Substitutions in a Minibinder Against a Hemerythrin-like Protein

The target was a hemerythrin-like domain-containing protein from a Gammaproteobacteria bacterium.

Target sequence: MKRSPELIPLSKEHHESLVLAKKCQRIAAAGKHGDIELLCQQIVRTFSGKWEQHFRSEETGIFLLAEAHGGEMAILCGQLREEHDRLREIHRAMKGGDCSGLNAFGELLQTHTRKEERELFPLLEASFSDEQLLLATAKHKKQKGDATNVIKLSLTSCLL

Starting binder sequence: NNMSDDEILDELINILAQIMIAKRMAKRYGISIRDFKREMKKKLKSLARKTNDPEIKELIREAIEKVDRMQ

Predicted complex (target, then binder):
Amino acid sequence: MKRSPELIPLSKEHHESLVLAKKCQRIAAAGKHGDIELLCQQIVRTFSGKWEQHFRSEETGIFLLAEAHGGEMAILCGQLREEHDRLREIHRAMKGGDCSGLNAFGELLQTHTRKEERELFPLLEASFSDEQLLLATAKHKKQKGDATNVIKLSLTSCLL
Amino acid sequence: NNMSDDEILDELINILAQIMIAKRMAKRYGISIRDFKREMKKKLKSLARKTNDPEIKELIREAIEKVDRMQ
């Protein structure tokens, strides 16, 4: 099944999440303390600019749609929000110098990402129009011009 | 008013997304569609006062008109 165009930017970042998750698990399993420390430092350097931004864009966009829809989708969204908080907790420990959670970070990131791609996104695609998904993902683009264009499109739509 | 224009546009997007699913949002809050529309218009009017950008003010005014026509 082809991914809705509005979700593709998030799915591209989810591919990067899966690559990182696999690396975390592989490096942790190998057990070399130097390699673990280096990957931990990489995660600390990039978390605020990449993964935290990714999480917040979902929490203020597609997760709001999912919660408003209710039912199965709202329950799933609650699990996904908890997983974001658990990943934030592991990151905070890493930032404080505790890299013992590298494997847990990788495992959680992998299952979390798969849950979004395999469970949440198909439900969103089945339940919402392309315009609703466009509005829910517009913050991900970060540019004022893009936000204005999305708003203008929504205002001319007959779906409201 | 301490919101940047980017933050104002982000909030406008959130309001429009809620308006597109108004029946479910009204049920979630335990209020009628009419009351939900009134609350959305209050938020939009408040948002319009937070910007001096005439293009953003016009987008918000158009959003208010769309809410008025919504069934």

All structures, and every judgment that a change strengthened, weakened or preserved binding, were computed rather than measured.

1. The first candidate put aspartate in place of the binder's Ile13, glutamine in place of Leu16, valine in place of Ile19 and tyrosine in place of Glu55; predicted binding dropped relative to the starting design, which served as the baseline. Neither binder could be placed reliably on the target, so contacts offered no explanation. Making two nonpolar side chains of helix 1 polar may have removed surface suited to burial.

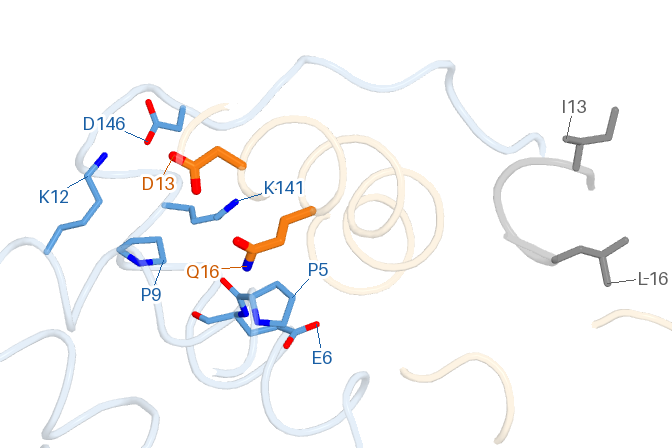
Aspartate in place of Ile13 and glutamine in place of Leu16, with the old binder overlaid on the new pose, old side chains gray, new ones orange and target residues, including Pro9, Lys12 and Asp146, blue. Throughout, dashed lines are the polar contacts of just the one model drawn; the text goes by what most predictions agree on, which may be fewer bonds.

2. With lysine in place of Asn14 in helix 1 and arginine in place of Glu55 in helix 3, the computed affinity was lower. Both substitutions made the binder more positive, which could be unfavorable near the target's lysines, but there was no dependable pose to confirm this.

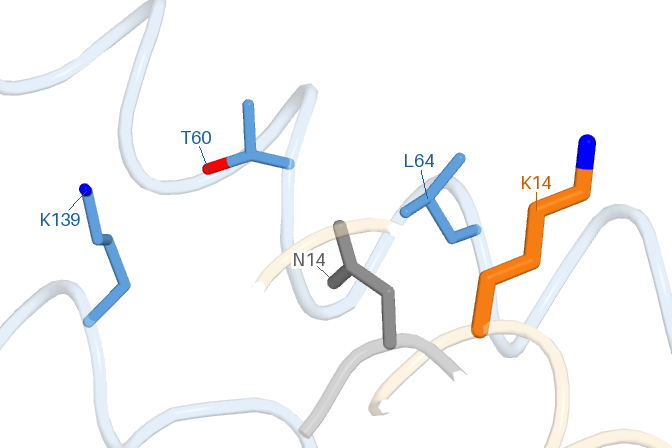
Lysine in place of Asn14, with target Thr60, Leu64 and Lys139.

3. In the calculations, alanine in place of Asp10, threonine in place of Ile13, isoleucine in place of Leu16 and histidine in place of Leu59 together appeared to compromise binding. The binder's position remained uncertain. Lost hydrophobic character at position 13 in helix 1 or position 59 in helix 3 was one possible cause.

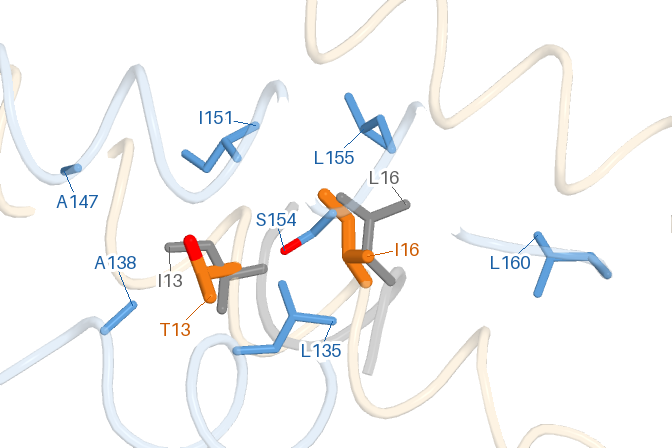
Threonine in place of Ile13 and isoleucine in place of Leu16, with target residues including Leu135, Ala147 and Ile151.

4. The binder with phenylalanine in place of Leu12 and lysine in place of Ile13 was predicted to underperform the baseline. An aromatic ring and a charge entered helix 1 side by side, and without a trustworthy complex neither could be singled out.

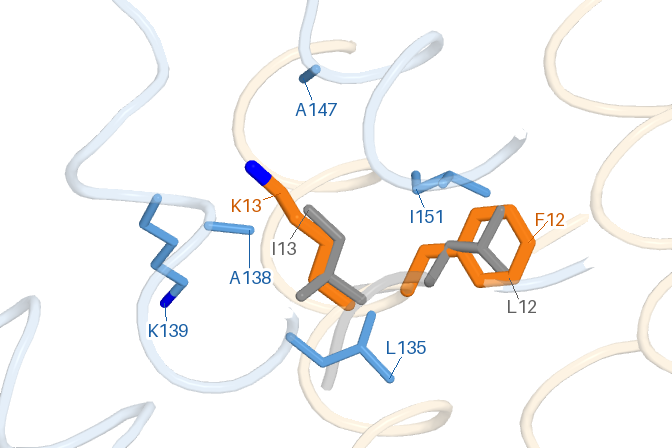
Phenylalanine in place of Leu12 and lysine in place of Ile13, with target residues including Ala138, Lys139 and Ile151.

5. This candidate tried tryptophan in place of Leu12, leucine in place of Ile13, valine in place of Ile19 and histidine in place of Ile21; modelled binding fell. No reliable contacts emerged. Three of these helix 1 substitutions kept a hydrophobic side chain, so altered shape may have mattered, as may the more polar histidine.

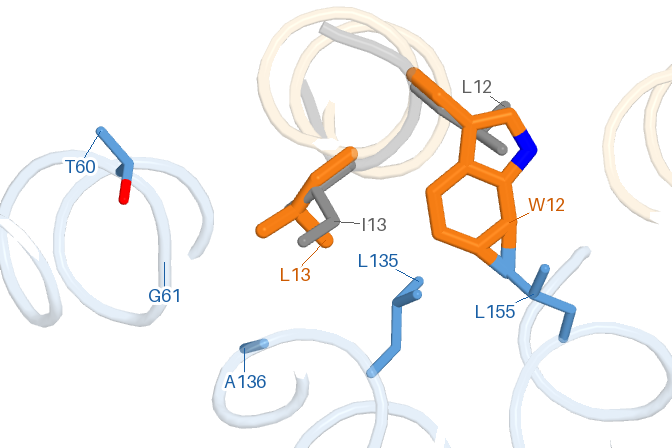
Tryptophan in place of Leu12 and leucine in place of Ile13, with the old binder overlaid on the new pose and target residues including Thr60, Leu135 and Leu155.

6. With phenylalanine in place of Ile19 and leucine in place of Ala63, the expected affinity was about the same. Extra hydrophobic bulk on helices 1 and 3 did not settle the binder into a definite site, and the starting design remained the baseline.

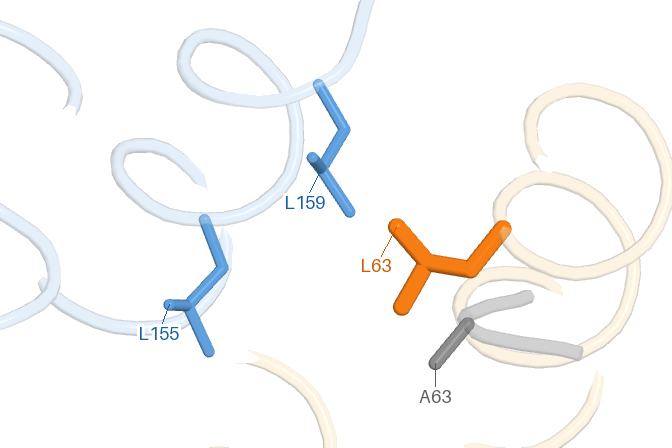
Leucine in place of Ala63, with target Leu155 and Leu159.

7. According to the prediction, histidine in place of Tyr29 appeared to be neutral. The pose was still unresolved, and exchanging one polar aromatic ring for a smaller one in helix 1 gave no reason to change the baseline.

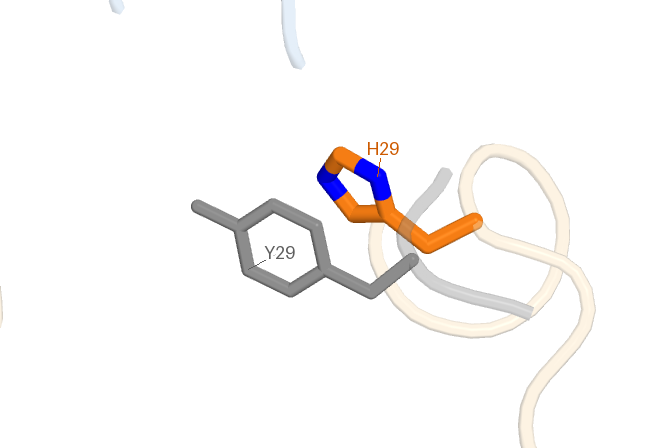
Histidine in place of Tyr29, with no target residue near enough to draw.

8. The binder with tyrosine in place of Asn2 roughly matched the baseline in computed binding. An aromatic ring in the N-terminal loop left the binding site as uncertain as before, and the candidate was set aside.

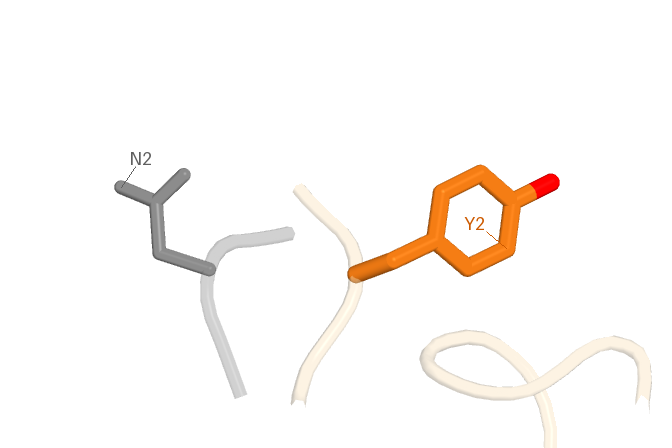
Tyrosine in place of Asn2, with the old binder overlaid on the new pose and no target residue within drawing range.

9. This candidate combined tyrosine in place of Asn2, methionine in place of Asp6, serine in place of Asn14 and arginine in place of Lys23; predicted binding rose. A well-defined complex now appeared. In helix 1, Met6 lay against target Gln143 and Lys144, whose methylene groups can accommodate a flexible nonpolar neighbor. Ser14 only grazed target Thr60 and Lys139, while Tyr2 and Arg23 made no persistent contact. The contacts pointed toward Met6, although this candidate did not isolate it. All four substitutions entered the new baseline.

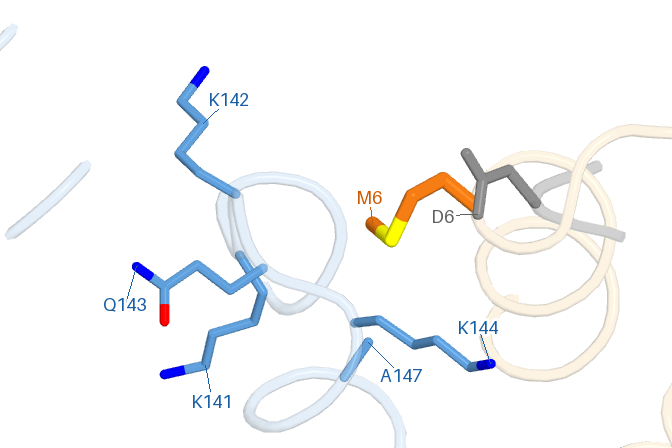
Methionine in place of Asp6, with target residues including Lys142, Gln143 and Lys144.

10. With asparagine in place of Arg28 and threonine in place of Leu59, the modelled affinity was lower. In the baseline, Arg28 of helix 1 touched target Glu67 and hydrogen-bonded to its backbone, while Leu59 of helix 3 rested against target Thr148, Ile151 and Lys152. The candidate no longer had a reliable pose. The shorter side chains plausibly could not reach those partners, but their effects could not be separated.

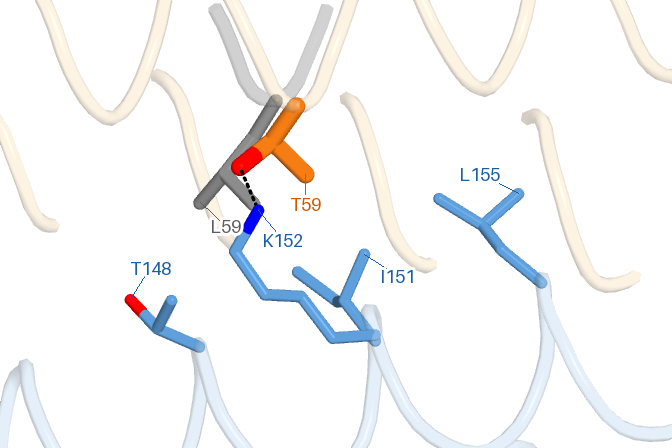
Threonine in place of Leu59, with target Thr148, Ile151, Lys152 and Leu155.

11. In the model, lysine in place of Met6 appeared to weaken binding. Lys6 traded methionine's contacts with target Gln143 and Lys144 for a hydrogen bond to the backbone of target Lys139, and binder Leu9 and Leu59 both lost touch with target Thr148. This lysine-rich stretch of the target seemed to suit an uncharged, nonpolar partner better than another positive charge. Met6 stayed.

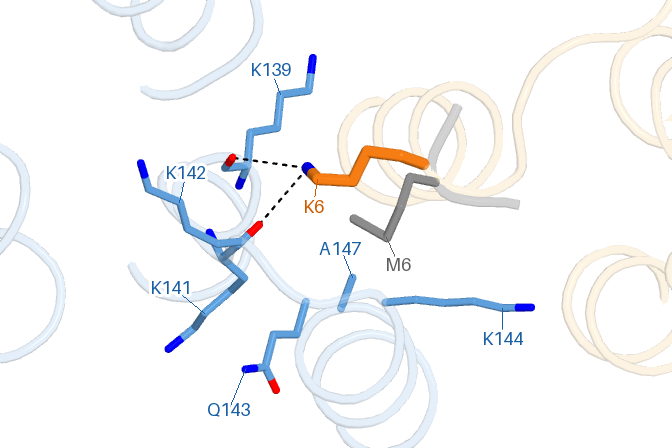
Lysine in place of Met6, with target residues including Lys139, Gln143 and Lys144.

12. The binder with isoleucine in place of Arg24 was predicted to outbind the baseline by a wide margin. This helix 1 arginine had touched target Ala68 and hydrogen-bonded to target His69; isoleucine kept only the Ala68 contact. Elsewhere, binder Ile13 gained target Ala147, Ile21 gained target Leu64, and Arg28 formed a hydrogen bond to the backbone of target His69. Binder Asp10 ceased to lean on target Lys139, and Ile13 and Ala17 on target Leu135. A compact, uncharged side chain may have let the helix seat better on the nonpolar patch around target Leu64 and Ala68. This candidate became the baseline.

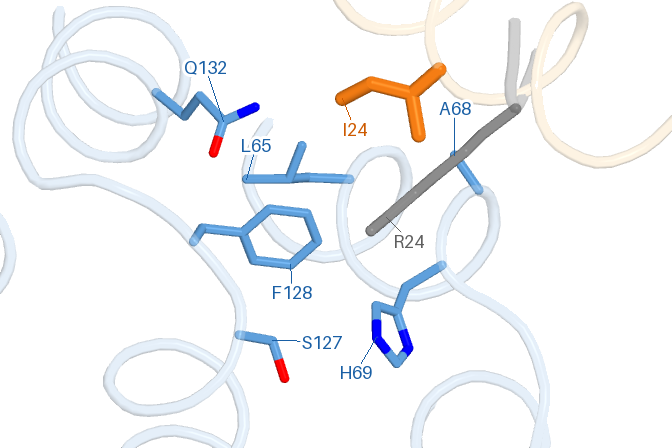
Isoleucine in place of Arg24, with target residues including Leu65, Ala68 and His69.

13. Lysine was tried in place of Leu12; computed binding dropped sharply. Leu12 in helix 1 had lain against target Ile151, whereas lysine found no lasting partner and the binder adopted a different pose. The cost of burying a charge beside that hydrocarbon side chain probably disfavored the earlier arrangement. Leu12 was retained.

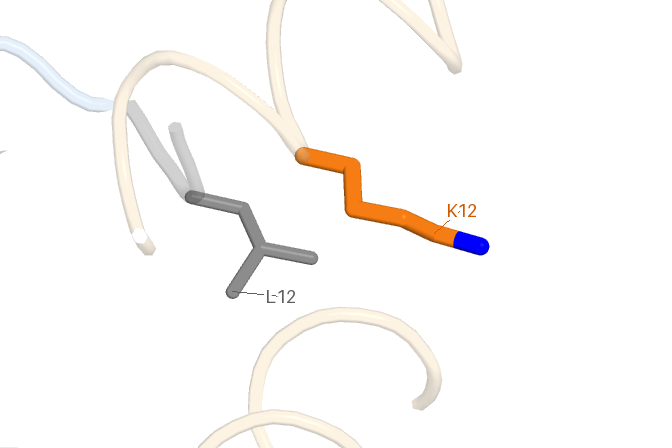
Lysine in place of Leu12, with the old binder overlaid on the new pose and no target residue close enough to show.

14. With serine in place of Asp5, the predicted affinity was essentially unchanged. Serine, near the start of helix 1, still touched target Lys144 but lost aspartate's salt bridge to it. That ion pair apparently contributed little, as is common where water competes for the charges. The baseline kept Asp5.

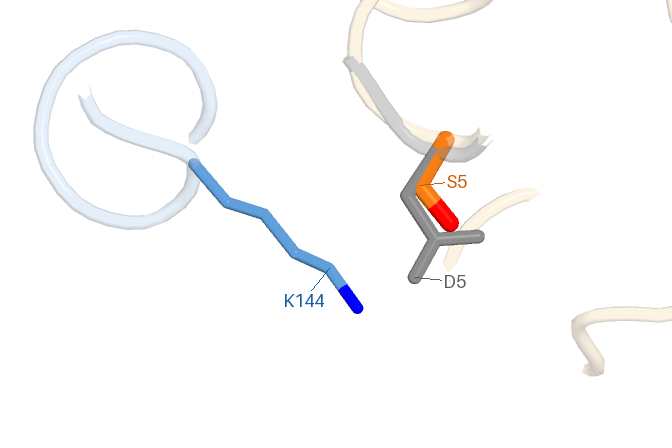
Serine in place of Asp5, with target Lys144.

15. By calculation, isoleucine in place of both Leu59 and Lys66 in helix 3 appeared to be neutral. Ile59 kept contact with target Thr148 and Lys152 but lost Ile151. Ile66 gave up hydrogen bonds to the backbone of target Leu155 and Ser157, and lay against Leu155 as well as Leu160. Binder Ile19 gained contact with target Leu159, Arg23 hydrogen-bonded to that residue's backbone, and Ala63 reached target Leu155. Gains and losses may have cancelled, and neither substitution was kept.

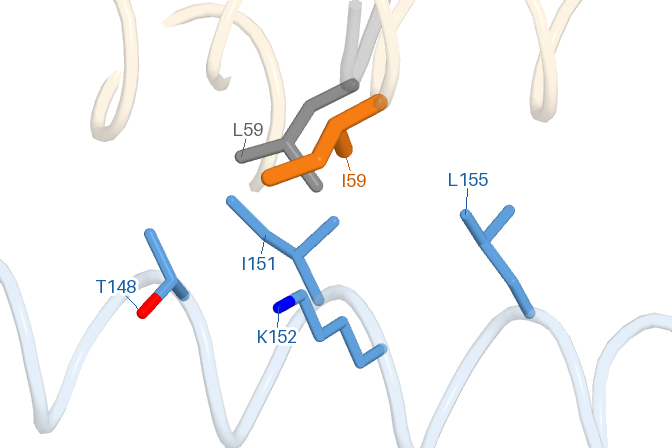
Isoleucine in place of Leu59, with target Thr148, Ile151, Lys152 and Leu155.

16. The binder with glutamine in place of Ile13 and serine in place of Leu59 fell far short of the baseline in predicted binding. Ile13 had fitted among target Ala138, Ala147 and Ile151, and Leu59 had met the same Ile151 from helix 3. With both made polar, no dependable pose remained. The two helices had probably lost their shared hydrophobic hold, although neither substitution was tested alone.

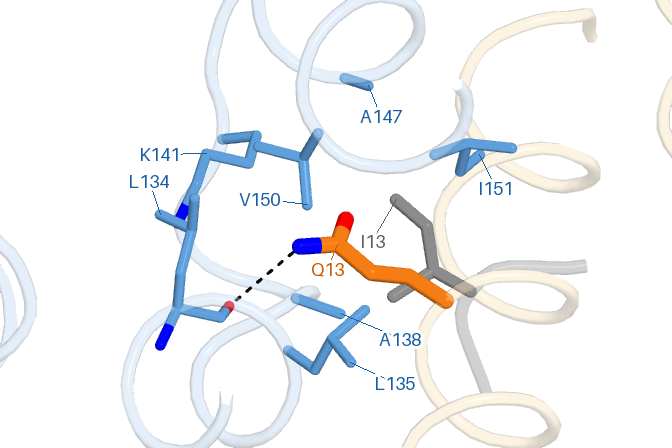
Glutamine in place of Ile13, with target residues including Ala138, Ala147 and Ile151.

17. This candidate tried isoleucine in place of Ala17 and methionine in place of Ile19, both in helix 1; modelled binding rose. Ala17 had only brushed target Leu135, whereas Ile17 settled against Leu135, Ala136 and Lys139. Met19 preserved the contact with target Leu160. Binder Met6 also reached target Lys142, and Asp10 gained close contact and a backbone hydrogen bond with target Lys139. Filling the space left by alanine was a plausible explanation, but Met19 may have contributed. Both substitutions were kept.

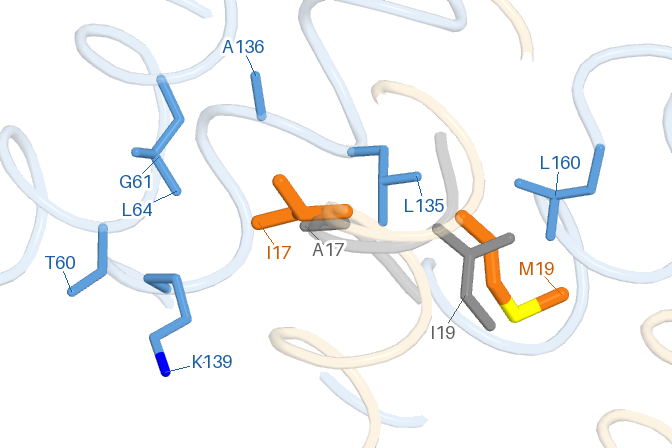
Isoleucine in place of Ala17 and methionine in place of Ile19, with target residues including Leu135, Ala136, Lys139 and Leu160.

Candidate 17 was the best overall, with a confidently modelled interface and far better predicted binding than the starting design. It carried Tyr2, Met6, Ser14, Ile17, Met19, Arg23 and Ile24.

Final binder sequence: NYMSDMEILDELISILIQMMIARIMAKRYGISIRDFKREMKKKLKSLARKTNDPEIKELIREAIEKVDRMQ

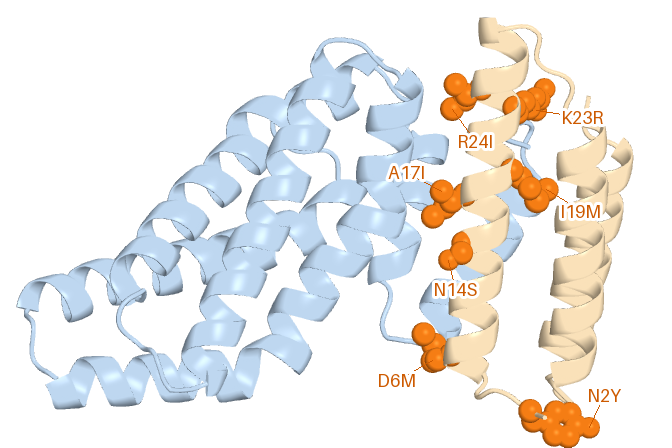
The whole final complex, with the target pale blue, the binder pale orange and side chains that differ from the start as orange spheres.

For this target, the predictions favored a long hydrophobic face on helix 1, supported by helix 3. Binder Leu9, Leu12, Ile13, Leu16 and Leu59 surrounded target Ile151; Ile17 and Met20 covered target Leu135; and Ile21 met target Leu64, Leu65 and Ala68. Single substitutions supported nonpolar side chains over positive ones at binder positions 6, 12 and 24. Ile24 was not among the final contacts, so its benefit may have come from removing arginine.

Polar side chains lined the edges of the predicted interface. Binder Asp5 and Asp53 paired with target Lys144, Asp10 with target Lys139, and Glu55 with target Lys152. Ser14 also hydrogen-bonded to target Lys139, while Arg23, Arg28 and Lys66 bonded to the target's backbone. Of these binder residues, Asp5 and Lys66 appeared replaceable.

The predictions argued most directly against positive charge at binder positions 6, 12 and 24. Less certainly, because the evidence came from combined substitutions, they also disfavored polar residues at 13 and 59, bulky aromatic rings at 12 and loss of the acid at 55. The favored binder presented aliphatic side chains and methionines to the target's nonpolar surface, with acidic groups beside its lysines.